Student: The target is a FlgN family protein from Hyphomicrobiales.

Target sequence: MSFARRVLDERPRIATALEARALVESVLEALAALSHLVGEETELVRAGRLPEAMTREPRKTELAGIYMRGVEQVKLNAVALARFVPDQVQRLKASHHAFQTLIETNQIVLATARAVSESIIRDLAADANRPSRAAGYGPTATVGAGAFARPNAGPLMVSRRL

Starting minibinder: VTFEDVLEIFNEFARVVDKAQSTGDVSDEVMEKIKKLLKEIFKLVKELPEDEKKIIIEAAEIAIFAGFGNSDEGKELMEDYEKYKKEVQ

Modelled complex:
């Protein structure tokens, strides 16, 4: 633990209400933008506008990265956030809940679109045969979303319950 | 027991949660370490003034949410959290 000083202690800790507010506001903004983009992707895929939906992938990956880095800071500054901006954290939790619903719908719609394409289904079947215990690759770090399939993308943890 | 004493244990808890998330390692061994730290936090928080106790209790929920969200692991930790929260209040 003491050697981890170089990794963990290099980042500034939040010490003021202004800093705490700024952090949560930036995370909320990233989450709102990500939620909007995931919703647009879902609707484009439902409408059969796959090429247009795919143009969203680079921006979706970028926003996912911004959001995940923000969540890391929330986790590491939880005491300061609890002290200074508990109401903003409640908004973040509510927004995250709403986002989870959006991503679940998005995964279903993407999986359905893939099932219509025989060649895509074969590629996805190879991935689905991997030992996936919870829900394949998980919702926040969803496989279908690209960036959300990153091993470090939040709660995409292999469930201990097989 | 001071706020700083509890904060030391809390910071270790937060670091272990962060590492578990970033590496994807949620083995039984790692999860038991996280649960043990959570239990220790709630043991010590009982000795804090009410305002400080409230801060640490809320911070624990924030850390679990930020680390695990709605995953099965997050649900397990929230079960322990809710149990300990009731025992302190």
């Amino acid at each position: 633990m003491s050697f981890a000083r170089r990794v963990l202690d290099e980042r500034p800790r939040i010490a003021t209400a202004l800093e705490a507010r700024a952090l949560v506001e930036s995370v909320l903004e990233a989450l709102a933008a990500l939620s909007h983009l995931v919703g647009e992707e879902t609707e484009l895929v439902r409408a059969g506008r796959l090429p247009e939906a795919m143009t969203r992938e680079p921006r979706k990956t970028e926003l996912a990265g911004i959001y995940m880095r923000g969540v890391e800071q929330v986790k590491l500054n939880a005491v300061a956030l609890a002290r200074f901006v508990p109401d903003q954290v409640q908004r973040l939790k509510a927004s995250h809940h709403a986002f989870q619903t959006l991503i679940e719908t998005n995964q279903i719609v993407l999986a359905t679109a893939r099932a219509v394409s025989e060649s895509i289904i074969r590629d996805l079947a190879a991935d689905a045969n991997r030992p996936s215990r919870a829900a394949g690759y998980g919702p926040t770090a969803t496989v279908g979303a690209g960036a959300f399939a990153r091993p470090n993308a939040g709660p995409l943890m292999v469930s201990r319950r097989l | 027991v001071t706020f700083e004493d509890v904060l030391e244990i809390f910071n270790e808890f937060a670091r272990v949660v962060d590492k578990a998330q970033s590496t994807g390692d949620v083995s039984d061994e790692v999860m038991e370490k996280i649960k043990k730290l959570l239990k220790e936090i709630f043991k010590l928080v009982k000795e804090l003034p009410e305002d400080e106790k409230k801060i640490i209790i809320e911070a624990a929920e924030i850390a679990i949410f930020a680390g695990f969200g709605n995953s099965d692991e997050g649900k397990e930790l929230m079960e322990d959290y809710e149990k300990y929260k009731k025992e302190v209040q």

Tutor: All structures and binding outcomes here are predictions, with no measurements behind them.

Student: Does the binder mutation Ala63→Val enhance binding?

Tutor: Yes, it enhances predicted binding and becomes the incumbent, the best design so far. Both side chains, on helix 3, only graze target Lys75 and Ala78, so local contacts don't explain the gain. Elsewhere, binder Asn70 gains a hydrogen bond to target Gln100, while binder Asp18 leaves target Leu76.

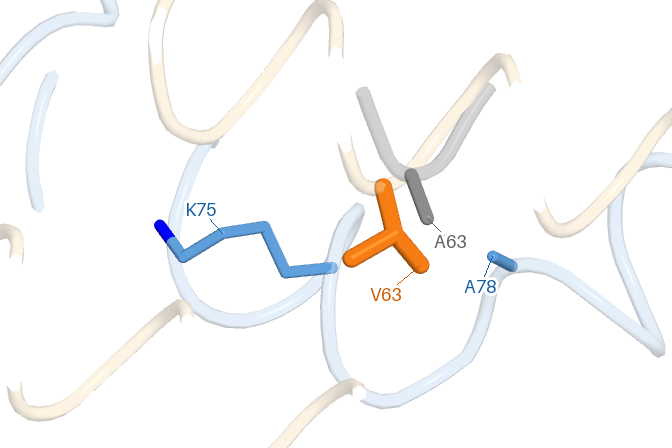
Ala63→Val beside target Lys75 and Ala78, with the old side chain gray, the new orange and target residues blue. Here and below, any dashes link polar atoms that lie close in one sampled model; only those that persist from model to model count as bonds in the text.

Student: Do Phe10→Tyr and Phe65→Trp leave the target bound more firmly?

Tutor: Yes, more firmly in the model, and both carry forward. On helix 1, Tyr10 keeps target Val79 but loses Ala78. On helix 3, Trp65 keeps target Lys93 and His96, adds Leu92 and trades Leu156 for Pro155. Its broader ring may cover this patch better, but the pose shifts and neither mutation is isolated.

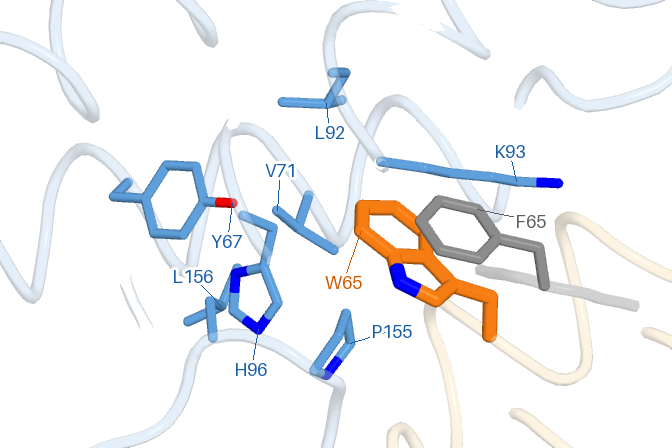
Phe65→Trp among target Leu92, Lys93, His96, Pro155 and Leu156.

Student: Does binding get worse or better with Phe68→Ile and Glu73→Asp?

Tutor: Most likely neither, by prediction, so the incumbent stays. Position 68 has no lasting target contact either way, and shortening Glu73 on helix 4 removes only a glancing touch on target Tyr137.

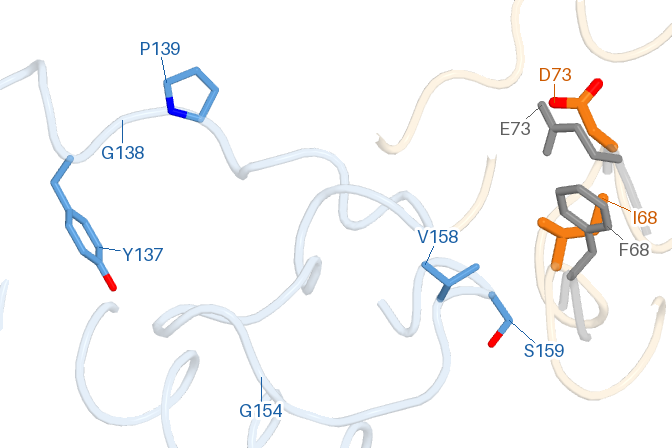
Phe68→Ile and Glu73→Asp with target Tyr137, Pro139 and Val158.

Student: Do Val26→Ile and Glu73→Ala enhance binding?

Tutor: No, predicted binding is unaltered. Loop position 26 engages the target with neither side chain, and the faint contact between binder Glu73 and target Tyr137 again seems dispensable.

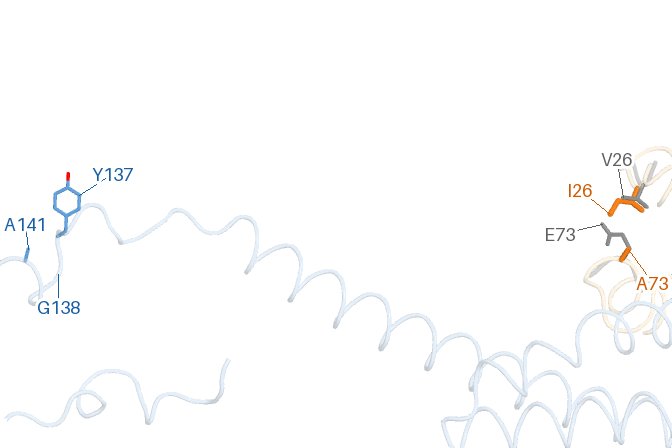
Val26→Ile and Glu73→Ala with target Tyr137, Gly138 and Ala141.

Student: I'm curious whether Ser22→Val holds the target more firmly.

Tutor: No, just as firmly, as modelled. Neither the hydroxyl nor its nonpolar replacement finds a stable target partner from this spot on helix 1.

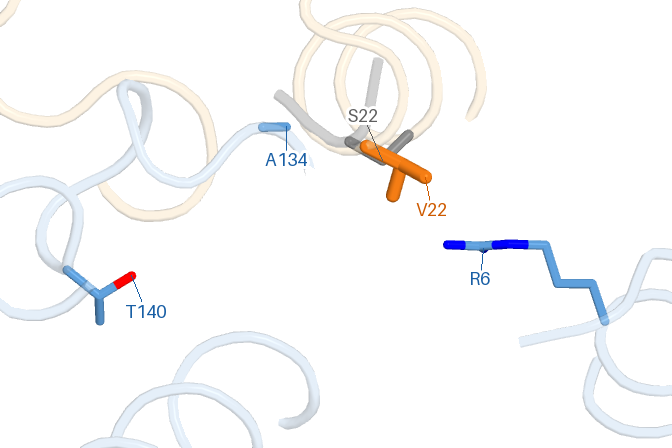
Ser22→Val with target Arg6, Ala134 and Thr140.

Student: Is binding worse or better with Ala66→Trp?

Tutor: Worse, the prediction says. Ala66 on helix 3 rests against target Lys75. Tryptophan also reaches target Val71 and Leu92, but the binder moves: its Trp65 loses target Leu92, and its Asp18 stops packing against target Lys75. The added bulk seems to displace existing contacts.

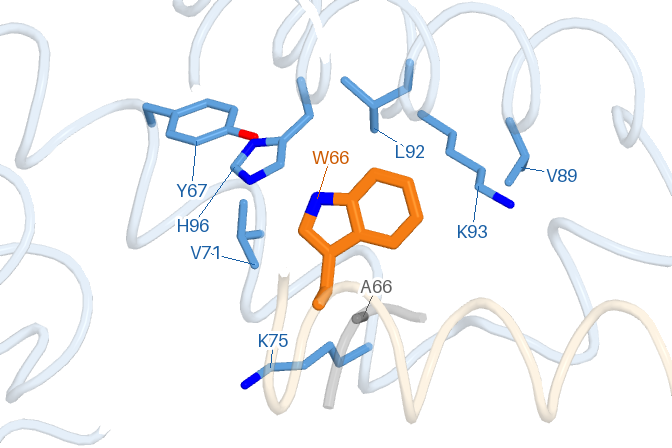
Ala66→Trp among target Val71, Lys75 and Leu92.

Student: Does Ala66→Arg enhance binding?

Tutor: No, it greatly reduces predicted binding. The binder cannot be placed reliably, so there are no new contacts to read. A long, positive side chain plausibly fits badly where alanine meets the target's positive Lys75.

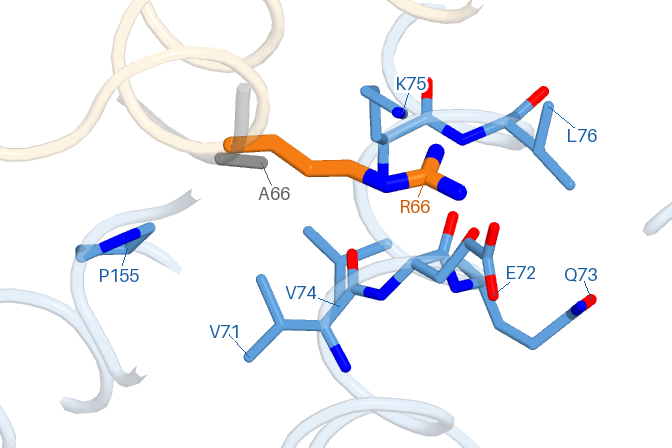
Ala66→Arg, laid onto the earlier design's pose, near target Val71, Glu72 and Lys75.

Student: Do Phe3→Tyr and Asp18→Gly give a firmer hold than the incumbent?

Tutor: No, the computed hold is about as firm. On helix 1, Tyr3 still skims target Val79 but no longer Arg83. Gly18 gives up a salt bridge to target Lys75, yet also removes a negative charge near target Glu72, so those effects may cancel.

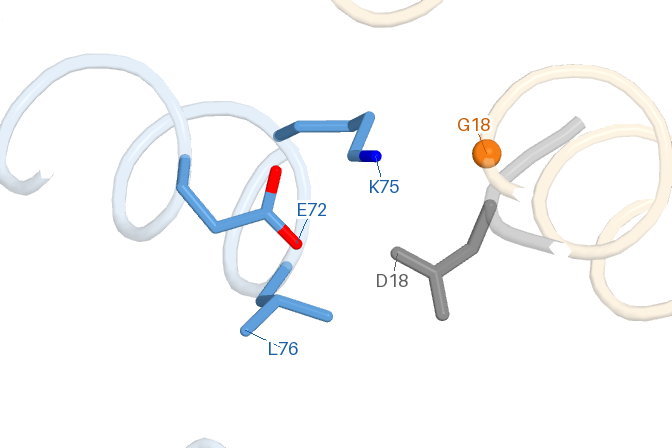
Asp18→Gly beside target Glu72, Lys75 and Leu76.

Student: Do Phe3→Trp and Ala20→Tyr make binding worse or better?

Tutor: Neither is expected. Trp3 turns a light touch on target Val79 into fuller packing, without evident benefit. Position 20, also on helix 1, remains unengaged.

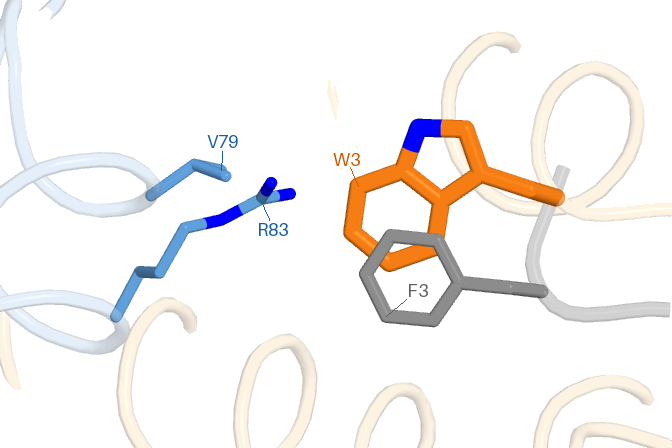
Phe3→Trp beside target Val79 and Arg83.

Student: Do Val26→Leu and Ile55→Asn enhance binding?

Tutor: No, modelled binding is unaltered. Position 26 still lacks a partner. On helix 3, Asn55 exchanges packing against target Arg83 for a hydrogen bond to the backbone of target Val79, perhaps an even trade.

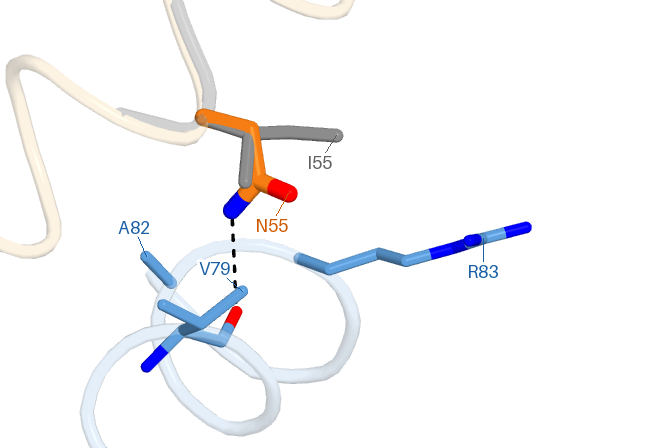
Ile55→Asn near target Val79 and Arg83, with the old binder laid onto the new pose.

Student: Is the target bound more firmly with Glu58→Lys and Gly69→Leu?

Tutor: Yes, more firmly by prediction, making this the incumbent. Lys58 on helix 3 retains contact with target Ala82 and the hydrogen bond to Gln90, and adds Pro86. In the loop, Gly69 only brushes target Pro155, whereas leucine lies against target Met68 and His96.

As the pose shifts, binder Ile62 and Asn70 gain packing with target Leu81 and Gln100 respectively, while binder Asp18 loses its packing with target Lys75. Burying more nonpolar surface may help, though this trial cannot separate the mutations.

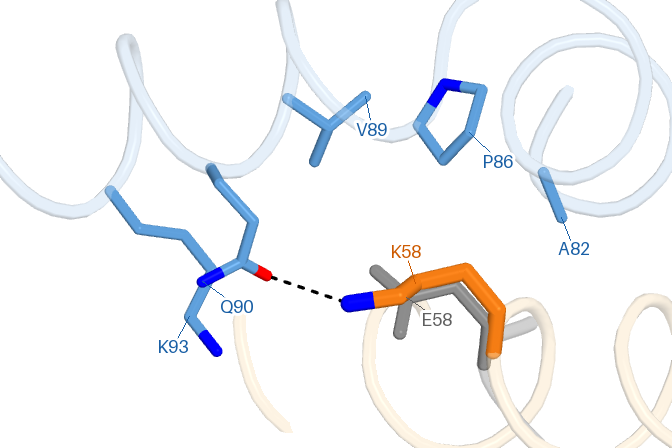
Glu58→Lys among target Ala82, Pro86 and Gln90.

Student: Does binding get worse or better with Ala59→Leu?

Tutor: Far worse, as computed. Ala59 on helix 3 nestles against target Ala78 and Val79; leucine meets Ala82 instead. The binder shifts, and its Tyr10, Gln21 and Ile62 lose contacts with target Val79, Lys75 and Val74 respectively. The site probably has room for little more than a methyl group.

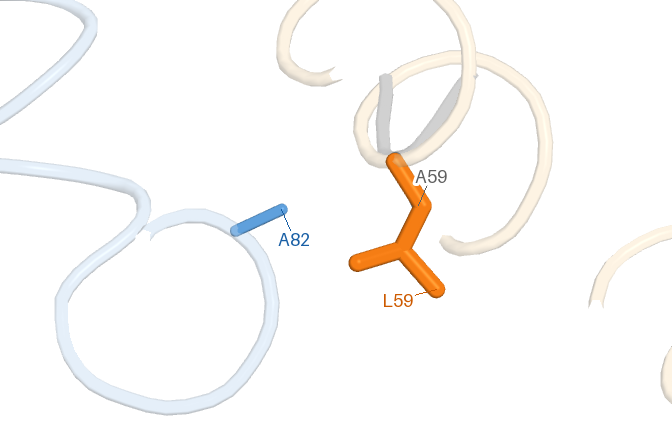
Ala59→Leu beside target Ala82, with the old binder laid onto the new pose.

Student: Do Glu61→Tyr and Ala66→Arg enhance binding?

Tutor: No, predicted binding falls sharply, and no trustworthy pose emerges. Tyrosine cannot keep the salt bridge from helix 3 to target Lys93. However, Ala66→Arg alone causes a similar collapse, so Tyr61's own effect is unknown.

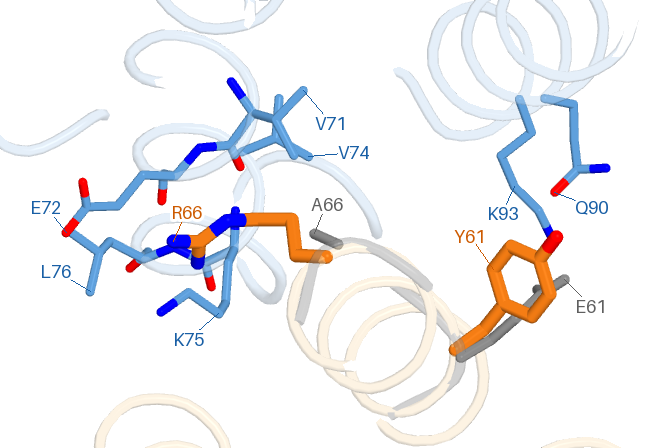
Glu61→Tyr and Ala66→Arg, laid onto the earlier design's pose, near target Lys75 and Lys93.

Student: I wonder whether Gln21→Arg holds the target more firmly.

Tutor: No, just as firmly in the model. Gln21 on helix 1 leans on target Lys75 and hydrogen-bonds to it. Arginine instead forms a salt bridge with target Glu72, apparently a comparable interaction.

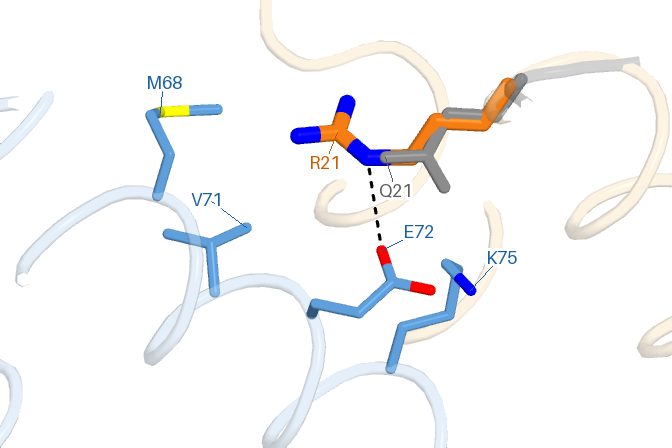
Gln21→Arg beside target Glu72 and Lys75.

Student: Is binding worse or better with Leu7→Asn and Asn70→Leu?

Tutor: Most likely neither, as predicted. Position 7 on helix 1 swaps one marginal contact, target Val79, for another, Glu10. In the loop, Leu70 keeps target Gln100 and adds His96 and His97, but the extra packing brings the pair no net gain.

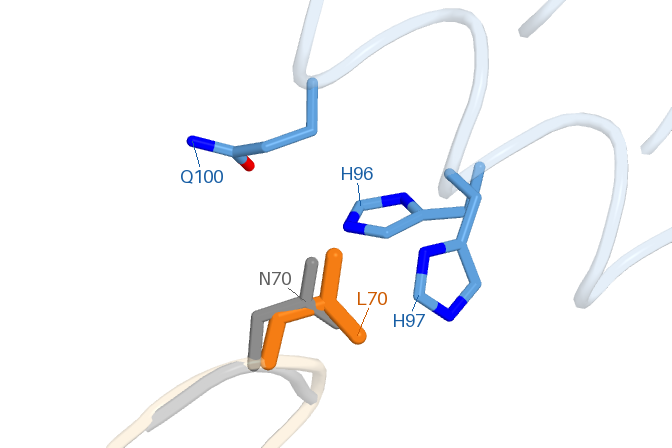
Asn70→Leu beside target His96, His97 and Gln100.

Student: Do Ile55→Ser and Ala66→Leu enhance binding?

Tutor: No, they greatly reduce computed binding. Ser55 still meets target Arg83, while Leu66 reaches beyond target Lys75 to Val71, Val74 and His96. Helix 1 gains contacts in the shifted pose, but binder Lys58 loses target Pro86, and binder Ile62 loses target Val74 and Leu81. Crowding at 66 would fit the earlier trials, though Ser55 may contribute.

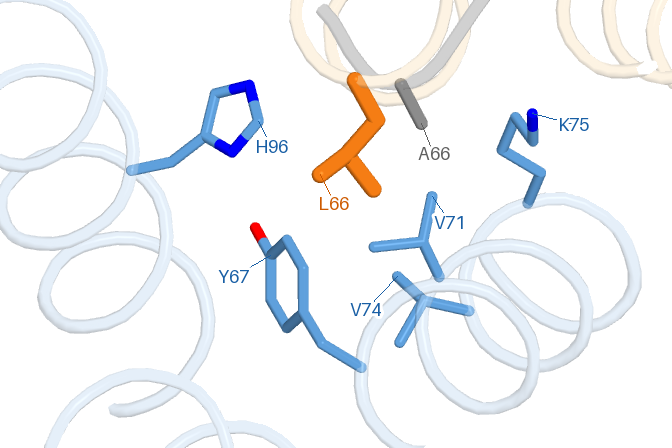
Ala66→Leu among target Val71, Val74, Lys75 and His96.

Student: Do Lys58→Glu and Trp65→Met leave the target bound more firmly?

Tutor: No, less firmly by prediction. Glu58 trades target Pro86 for Val89 and a salt bridge to Lys93. Met65 touches the same target residues as tryptophan, possibly covering them less well. Binder Ile62 also loses target Leu81 and Ala82 as the pose moves. Either mutation could be responsible.

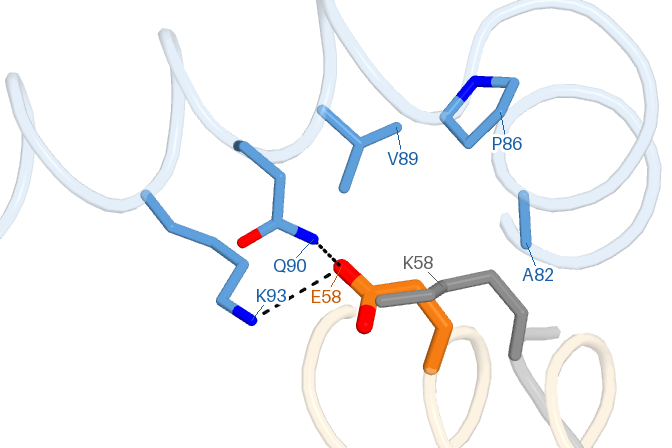
Lys58→Glu among target Pro86, Val89, Gln90 and Lys93.

Student: Which design is best overall?

Tutor: The incumbent carrying Phe10→Tyr, Glu58→Lys, Ala63→Val, Phe65→Trp and Gly69→Leu. It is predicted to bind far better than the start, with a confidently modelled interface.

Final sequence: VTFEDVLEIYNEFARVVDKAQSTGDVSDEVMEKIKKLLKEIFKLVKELPEDEKKIIIKAAEIVIWAGFLNSDEGKELMEDYEKYKKEVQ

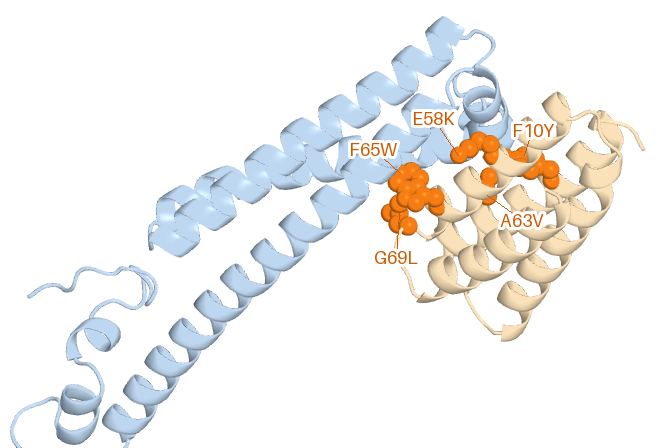
The final complex, with the target pale blue, the binder pale orange and side chains that differ from the start as orange spheres.

Student: What does this target want from a binder?

Tutor: The predictions favor an interface carried by binder helix 3 and the following loop. Large nonpolar side chains suit three sites: Ile62 against target Val74, Ala78, Leu81, Ala82 and Val89; Trp65 against target Leu92, Lys93 and His96; and Leu69 against target Met68 and His96. Binder Tyr10 covers target Val79, and binder Lys58 reaches target Pro86 and Gln90. Only Val63 shows a benefit on its own; the other gains come in pairs.

Polar contacts surround these: binder Glu61 pairs with target Lys93, and binder Asp18 and Gln21 with target Lys75, though those two appear replaceable.

Above all, the predictions favor keeping alanine at binder positions 59 and 66, facing target Ala78, Val79 and Lys75. Avoid bulk at either, and arginine at 66, since new contacts seem to be worth little when they dislodge their neighbors.